How can a protein grip a surface where exposed carboxylates sit beside small hydrophobic patches and a bare glycine loop? Covering an acidic group strips away its water, so a binder has to offer polar partners while also fitting the greasy spots nearby. That was the problem facing a nanobody designed against a cytosolic protein from Borreliaceae.

Target sequence: MQFYDLREVYFSIGGTQLHSGKLELTSEPTTRAVISSEDKGMPVISLRDPKTITYVFNIEVTLGSHDYILLTELSDEQFYNMDVRKEDKMLDLAFNDRIATKIISNYAIFTEEPSRSYSAEAEKVSFEIRAINCQKSKPNNS

Starting nanobody: AVQLQASGGGFVQPGGSLRLSCAASGFTFSKYYMGWFRQAPGKEREFVSAINPIGIITYYADSVKGRFTISRDNSKNTVYLQMNSLRAEDTATYYCAALKRAYVRRPEYYDYWGQGTQVTVSS

Predicted starting complex, target first:
Amino acid sequence: MQFYDLREVYFSIGGTQLHSGKLELTSEPTTRAVISSEDKGMPVISLRDPKTITYVFNIEVTLGSHDYILLTELSDEQFYNMDVRKEDKMLDLAFNDRIATKIISNYAIFTEEPSRSYSAEAEKVSFEIRAINCQKSKPNNS
Amino acid sequence: AVQLQASGGGFVQPGGSLRLSCAASGFTFSKYYMGWFRQAPGKEREFVSAINPIGIITYYADSVKGRFTISRDNSKNTVYLQMNSLRAEDTATYYCAALKRAYVRRPEYYDYWGQGTQVTVSS
């Protein structure tokens, strides 16, 4: 589990970059390989196809911020718009930590109702975005 | 005033290539998706390709995937469509369009439209 500050990494959803808040990036499933013994005593290795991995972006923003307003609009539009076929509702997503990880996808979806949390300083809202058919690569300077 | 000016159409034999260009003005080009649509006479306007504002994510209709390549140059406010291995079915007026955000394949959500350029593929 790793938290990123959105002021220090690149993240965009639906063609718009987010500039504030926190991002947690995880993947599902986390298992890459299974090692087992067969009747003959030789280990067998099964590797997961990397194309089946879903990347999960949990984004926490301050209630009322510009990024909160943007995320709310995208989340509600994707869920409540009944005039768009679900194949056409998918959003593009780009992430680049500028050190080790670049992720892009044409197939991102808000999967949960936004959740709220409270701190001494401000009310926070969390959005969960899942991206499939991702291309993961190493960042290049450009 | 917003302008989208498409060019590069013409007549070509099957298997040939064309490169369309669309020059944009009157809006912040680098904040918009750019898309290409096409319309043949008597048919509905159909999605061809789109590219996100920074140029790293592309979209293609299944009928053109592998043959067409979209690109953009934000310093020149221009989007391009390289069309290879052209077929008679590709004959249409090609329109460029700009979208602020969301449904890149849906023409009704695009904010600005160009006048189009004719592509004709015949023997």

All structures and outcomes here came from computational assessment of the interface, not from experiments. Residues are numbered sequentially along each chain, not by an antibody scheme.

In the starting model, the nanobody's first two binding loops, CDR1 and CDR2, covered the target around Gly15, Asp92 and Asn106. The third, CDR3, lay along the stretch from target Glu73 to Lys89. Each round compared one replacement with the parent, meaning the best design up to that point.

## Round 1: Tyr103Phe

Tyr103Phe in CDR3 made predicted binding far weaker. The tyrosine had hydrogen-bonded to the side chain and backbone of target Glu77 while resting against Val84 and Lys89. Phenylalanine kept the ring, yet the variant could not be placed reliably, which suggested that the hydroxyl helped anchor the loop.

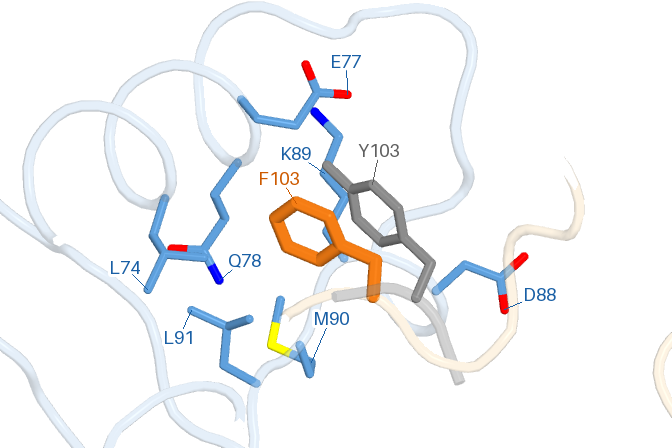
Tyr103Phe, with the old side chain in gray, the new one in orange and target residues, including Glu77 and Lys89, in blue. Throughout, dashed lines are the polar contacts of just the one model drawn; only those that persist from model to model count as bonds in the text.

## Round 2: Arg101Gly

With Arg101Gly, also in CDR3, predicted affinity was much lower. Arginine had formed a salt bridge with target Glu73, and no dependable complex emerged without it. Glycine removes the charge and loosens the backbone, and either effect could have been responsible.

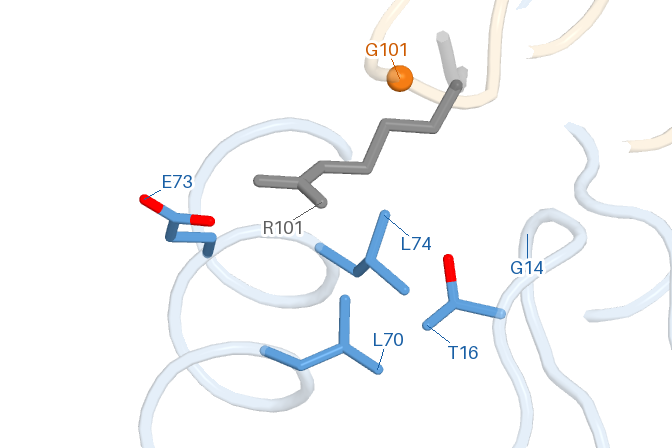
Arg101Gly near target Leu70, Glu73 and Leu74.

## Round 3: Arg105His

The CDR3 replacement Arg105His underperformed badly in silico. Arginine had only grazed target Asp88, so direct contact hardly explained why the variant's position became uncertain. Histidine is shorter and mostly neutral, and may have given up a longer-range attraction to this acidic region.

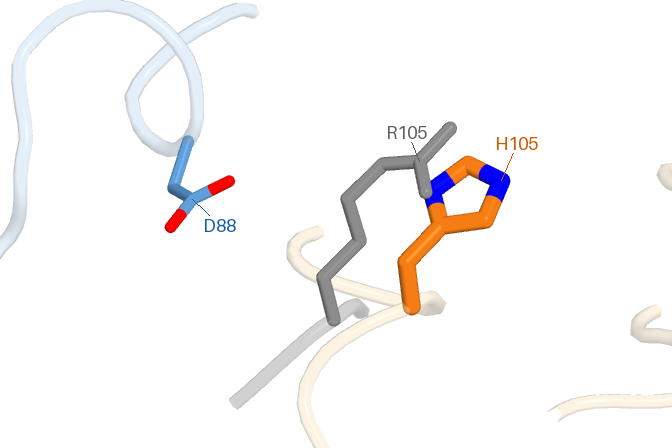
Arg105His beside target Asp88.

## Round 4: Arg105Thr

Predicted binding was also far weaker with Arg105Thr. A small, uncharged residue replaced the arginine that had brushed target Asp88, and no convincing binding mode remained. Together with the histidine result, this hinted that arginine's charge, reach or influence on loop shape mattered.

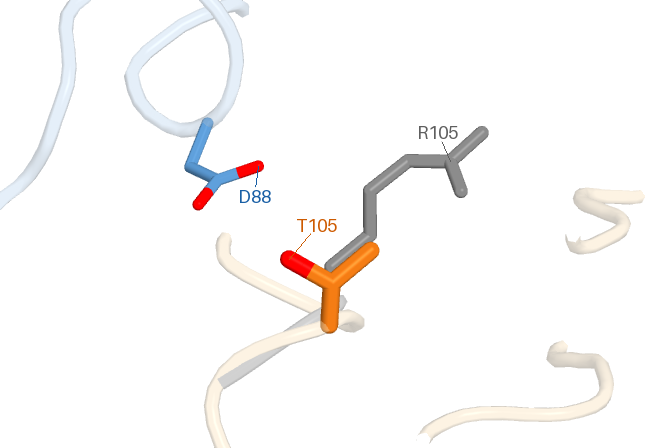
Arg105Thr laid onto the parent's pose, with target Asp88.

## Round 5: Ala102Val

Ala102Val in CDR3 raised predicted affinity. Alanine had made no consistent contact with the target, whereas valine just reached target Leu74 and Leu91. Its extra methyl groups probably began to cover this hydrophobic patch, although the contact was light. The variant became the new parent.

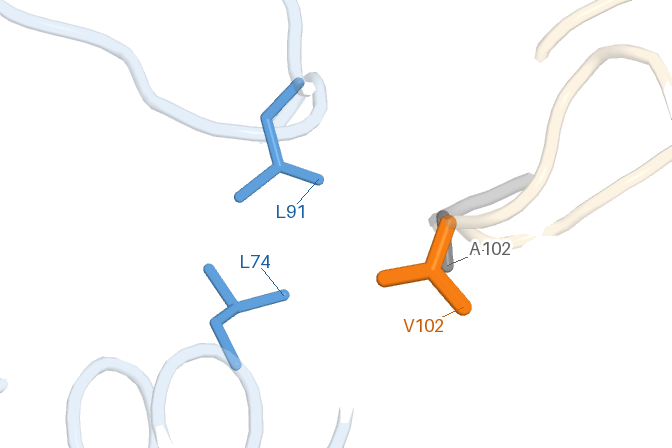
Ala102Val with target Leu74 and Leu91.

## Round 6: Ile57Phe

In CDR2, Ile57Phe left predicted binding much weaker than the new parent's. Isoleucine had leaned on target Asp92, and phenylalanine spread further, onto Leu93, Ala94, Ile104, Ser105 and Asn106. However, the backbone hydrogen bond from binder Thr58 to target Asn106 disappeared. The bulky ring may have gained its contacts by pushing the neighbouring backbone out of place.

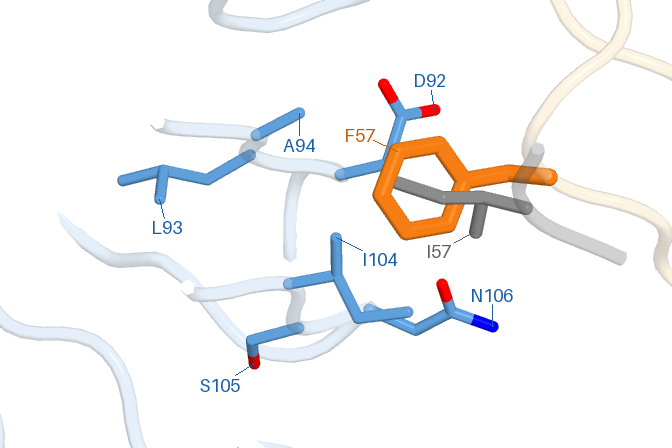
Ile57Phe among target Asp92, Ala94, Ile104 and Asn106.

## Round 7: Ile57Arg

Ile57Arg underperformed the parent by a wide margin in silico. A positive charge might seem a natural match for target Asp92, which isoleucine had touched, but the variant had no trustworthy docked arrangement. As with phenylalanine, the side chain may simply have been too large.

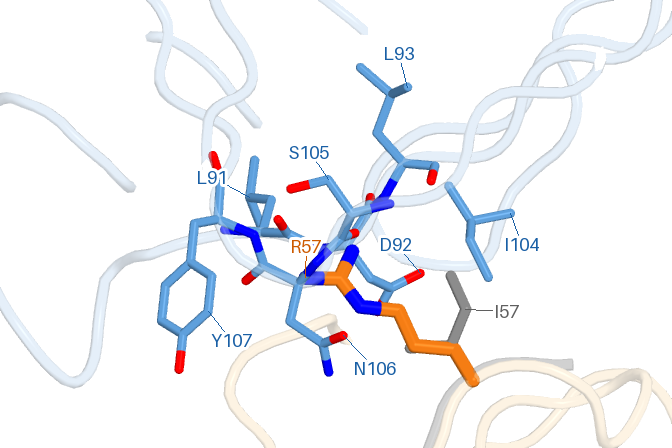
Ile57Arg superimposed on the parent's pose, near target Asp92, Ile104 and Asn106.

## Round 8: Tyr109Ile

Predicted affinity fell sharply with Tyr109Ile in CDR3. In the starting model, this tyrosine had hydrogen-bonded to target Asn81 and lain against Val84. Isoleucine offered neither a hydroxyl nor a flat ring, and the resulting complex was too uncertain to show which loss mattered more.

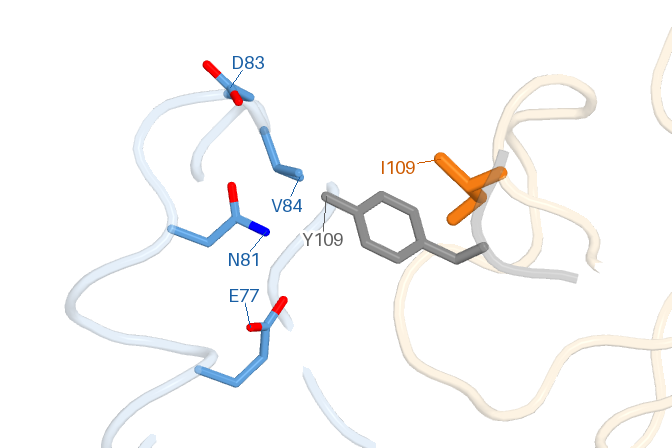
Tyr109Ile near target Asn81 and Val84.

## Round 9: Leu99Thr

Leu99Thr, at the base of CDR3, gave stronger predicted binding. Neither residue made steady contact with the target, but the interface shifted elsewhere. Binder Asn52 settled against target Gly15 and Asp92, and binder Ile54 also reached Gly15. Meanwhile, binder Tyr33 stopped packing against Gly15, and binder Tyr103 lost the hydrogen bond and packing it had made with target Asn81 in the parent.

The benefit was presumably indirect, perhaps because a smaller residue let the loops sit differently. Thr99 was carried forward alongside Val102.

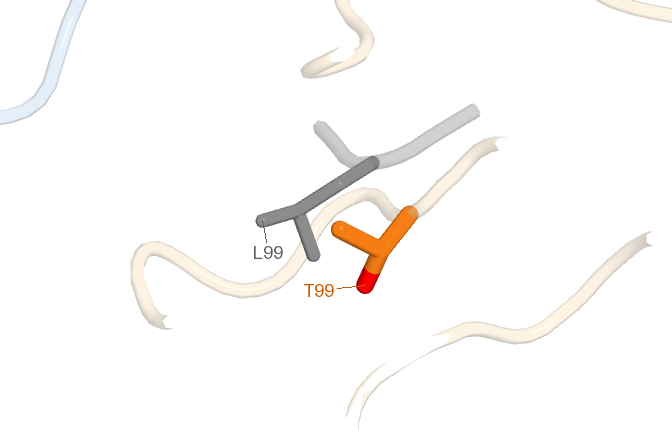
Leu99Thr, with no target residue close enough to be drawn.

## Round 10: Tyr103Phe

Repeated on the updated parent, Tyr103Phe again produced far lower predicted affinity. The tyrosine had still been hydrogen-bonded to target Glu77 and nestled against Val84 and Lys89, and phenylalanine again left the complex unresolved. The same result in both backgrounds strengthened the case for the hydroxyl.

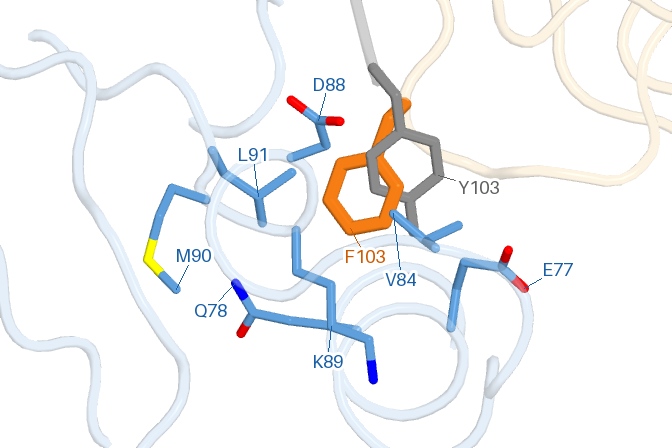
Tyr103Phe with target Glu77, Val84 and Lys89.

## Round 11: Ile54Leu

Ile54Leu in CDR2 left predicted binding essentially unchanged. Both isomers rested on target Gly15, and with no side chain there to fit around, their different branching probably mattered little. The parent kept Ile54.

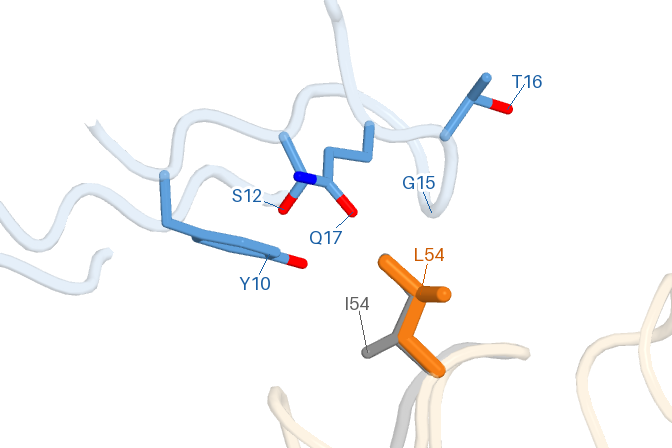
Ile54Leu near target Tyr10, Gly15 and Thr16.

## Round 12: Ile57Val

Ile57Val performed about as well as the parent in silico. Valine preserved isoleucine's contacts with target Asp92 and Ile104 and added Asn106, while binder Ile56 also met target Ile104. These additions brought no clear benefit, so Ile57 stayed. Set beside phenylalanine and arginine, valine suggested a preference for compact hydrophobic residues here.

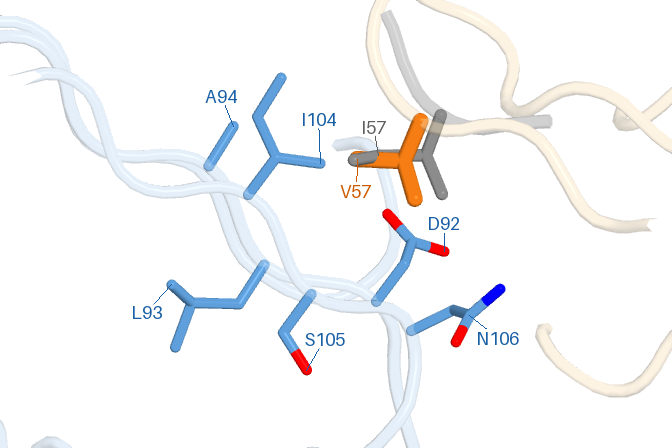
Ile57Val with target Asp92, Ile104 and Asn106.

## Round 13: Glu108Lys

The charge reversal Glu108Lys in CDR3 lowered predicted affinity. Glutamate had no lasting contact with the target, while lysine came just within reach of target Asp83. That seemingly favorable pairing did not explain the decline, which may have arisen within the already arginine-rich loop.

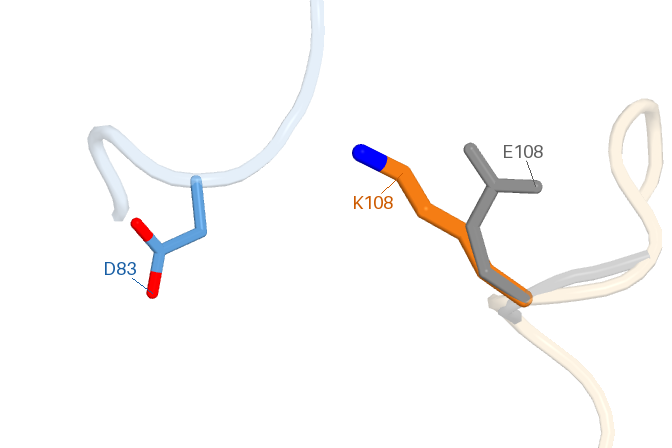
Glu108Lys beside target Asp83.

## Round 14: Arg105His

Tried on the current parent, Arg105His once more made predicted binding far weaker. Arginine had only skimmed target Asp88 and Tyr107, yet histidine left the nanobody without a well-defined placement. Those faint contacts again fell short of explaining the size of the effect.

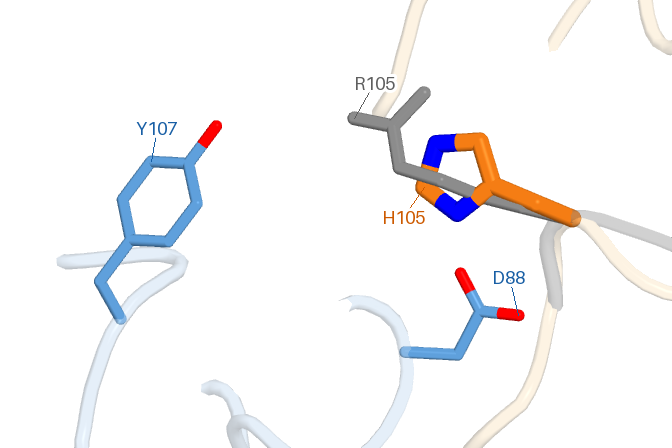
Arg105His overlaid on the parent's pose, with target Asp88 and Tyr107.

## Round 15: Tyr59Gln

Tyr59Gln in CDR2 underperformed in silico. Tyrosine had hydrogen-bonded to target Asp92 and pressed against both Asp92 and Asn106. Glutamine kept only the Asn106 contact, and binder Asn52 slipped away from target Gly15. Although glutamine can donate hydrogen bonds, it apparently lacked the reach or rigidity to do so here.

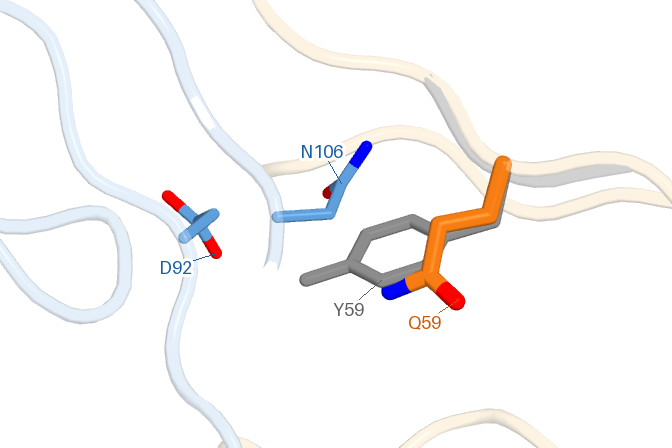
Tyr59Gln with target Asp92 and Asn106.

## What this target wants from a binder

The best design combined Ala102Val and Leu99Thr. Its predicted binding was far stronger than the starting nanobody's, although confidence in the modelled interface was only moderate.

Final nanobody: AVQLQASGGGFVQPGGSLRLSCAASGFTFSKYYMGWFRQAPGKEREFVSAINPIGIITYYADSVKGRFTISRDNSKNTVYLQMNSLRAEDTATYYCAATKRVYVRRPEYYDYWGQGTQVTVSS

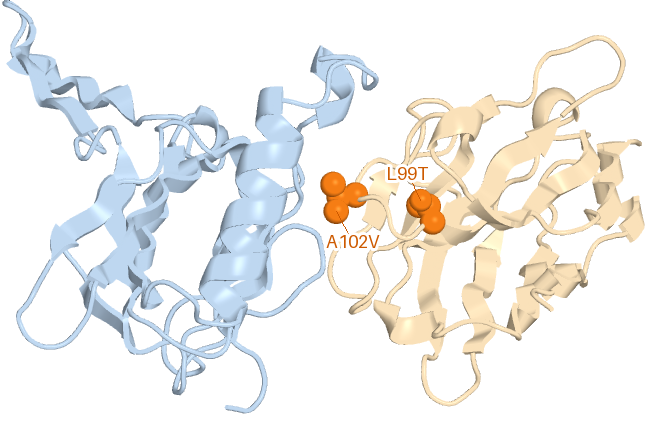
The final complex, with the target in pale blue, the binder in pale orange and the Leu99Thr and Ala102Val side chains as orange spheres.

The predictions favored tyrosines facing the target's carboxylates, where one side chain could supply both packing and a hydrogen bond. In the final model, binder Tyr33 and Tyr59, helped by Asn52, bonded to target Asp92, and Tyr33 also held the backbone of target Gly14 and Gly15. Binder Tyr103 paired with target Glu77 and binder Tyr109 now paired with target Asp88, with both rings against target Val84.

Around these anchors, the models preferred modest side chains on the binder: valine at 102 against target Gly14 and Leu91, isoleucine or valine at 57, isoleucine or leucine at 54, and threonine at 99, away from direct contact. They also favored keeping the CDR3 arginines. Binder Arg106, never varied, formed salt bridges with target Glu87 and Asp88, despite lying near the like charge of target Arg85. Binder Arg101 and Arg105 tolerated none of the replacements tried, though neither was prominent in the final interface.

The predictions argued against giving up the interface tyrosines, crowding position 57 or assuming that more positive charge would always suit an acidic site.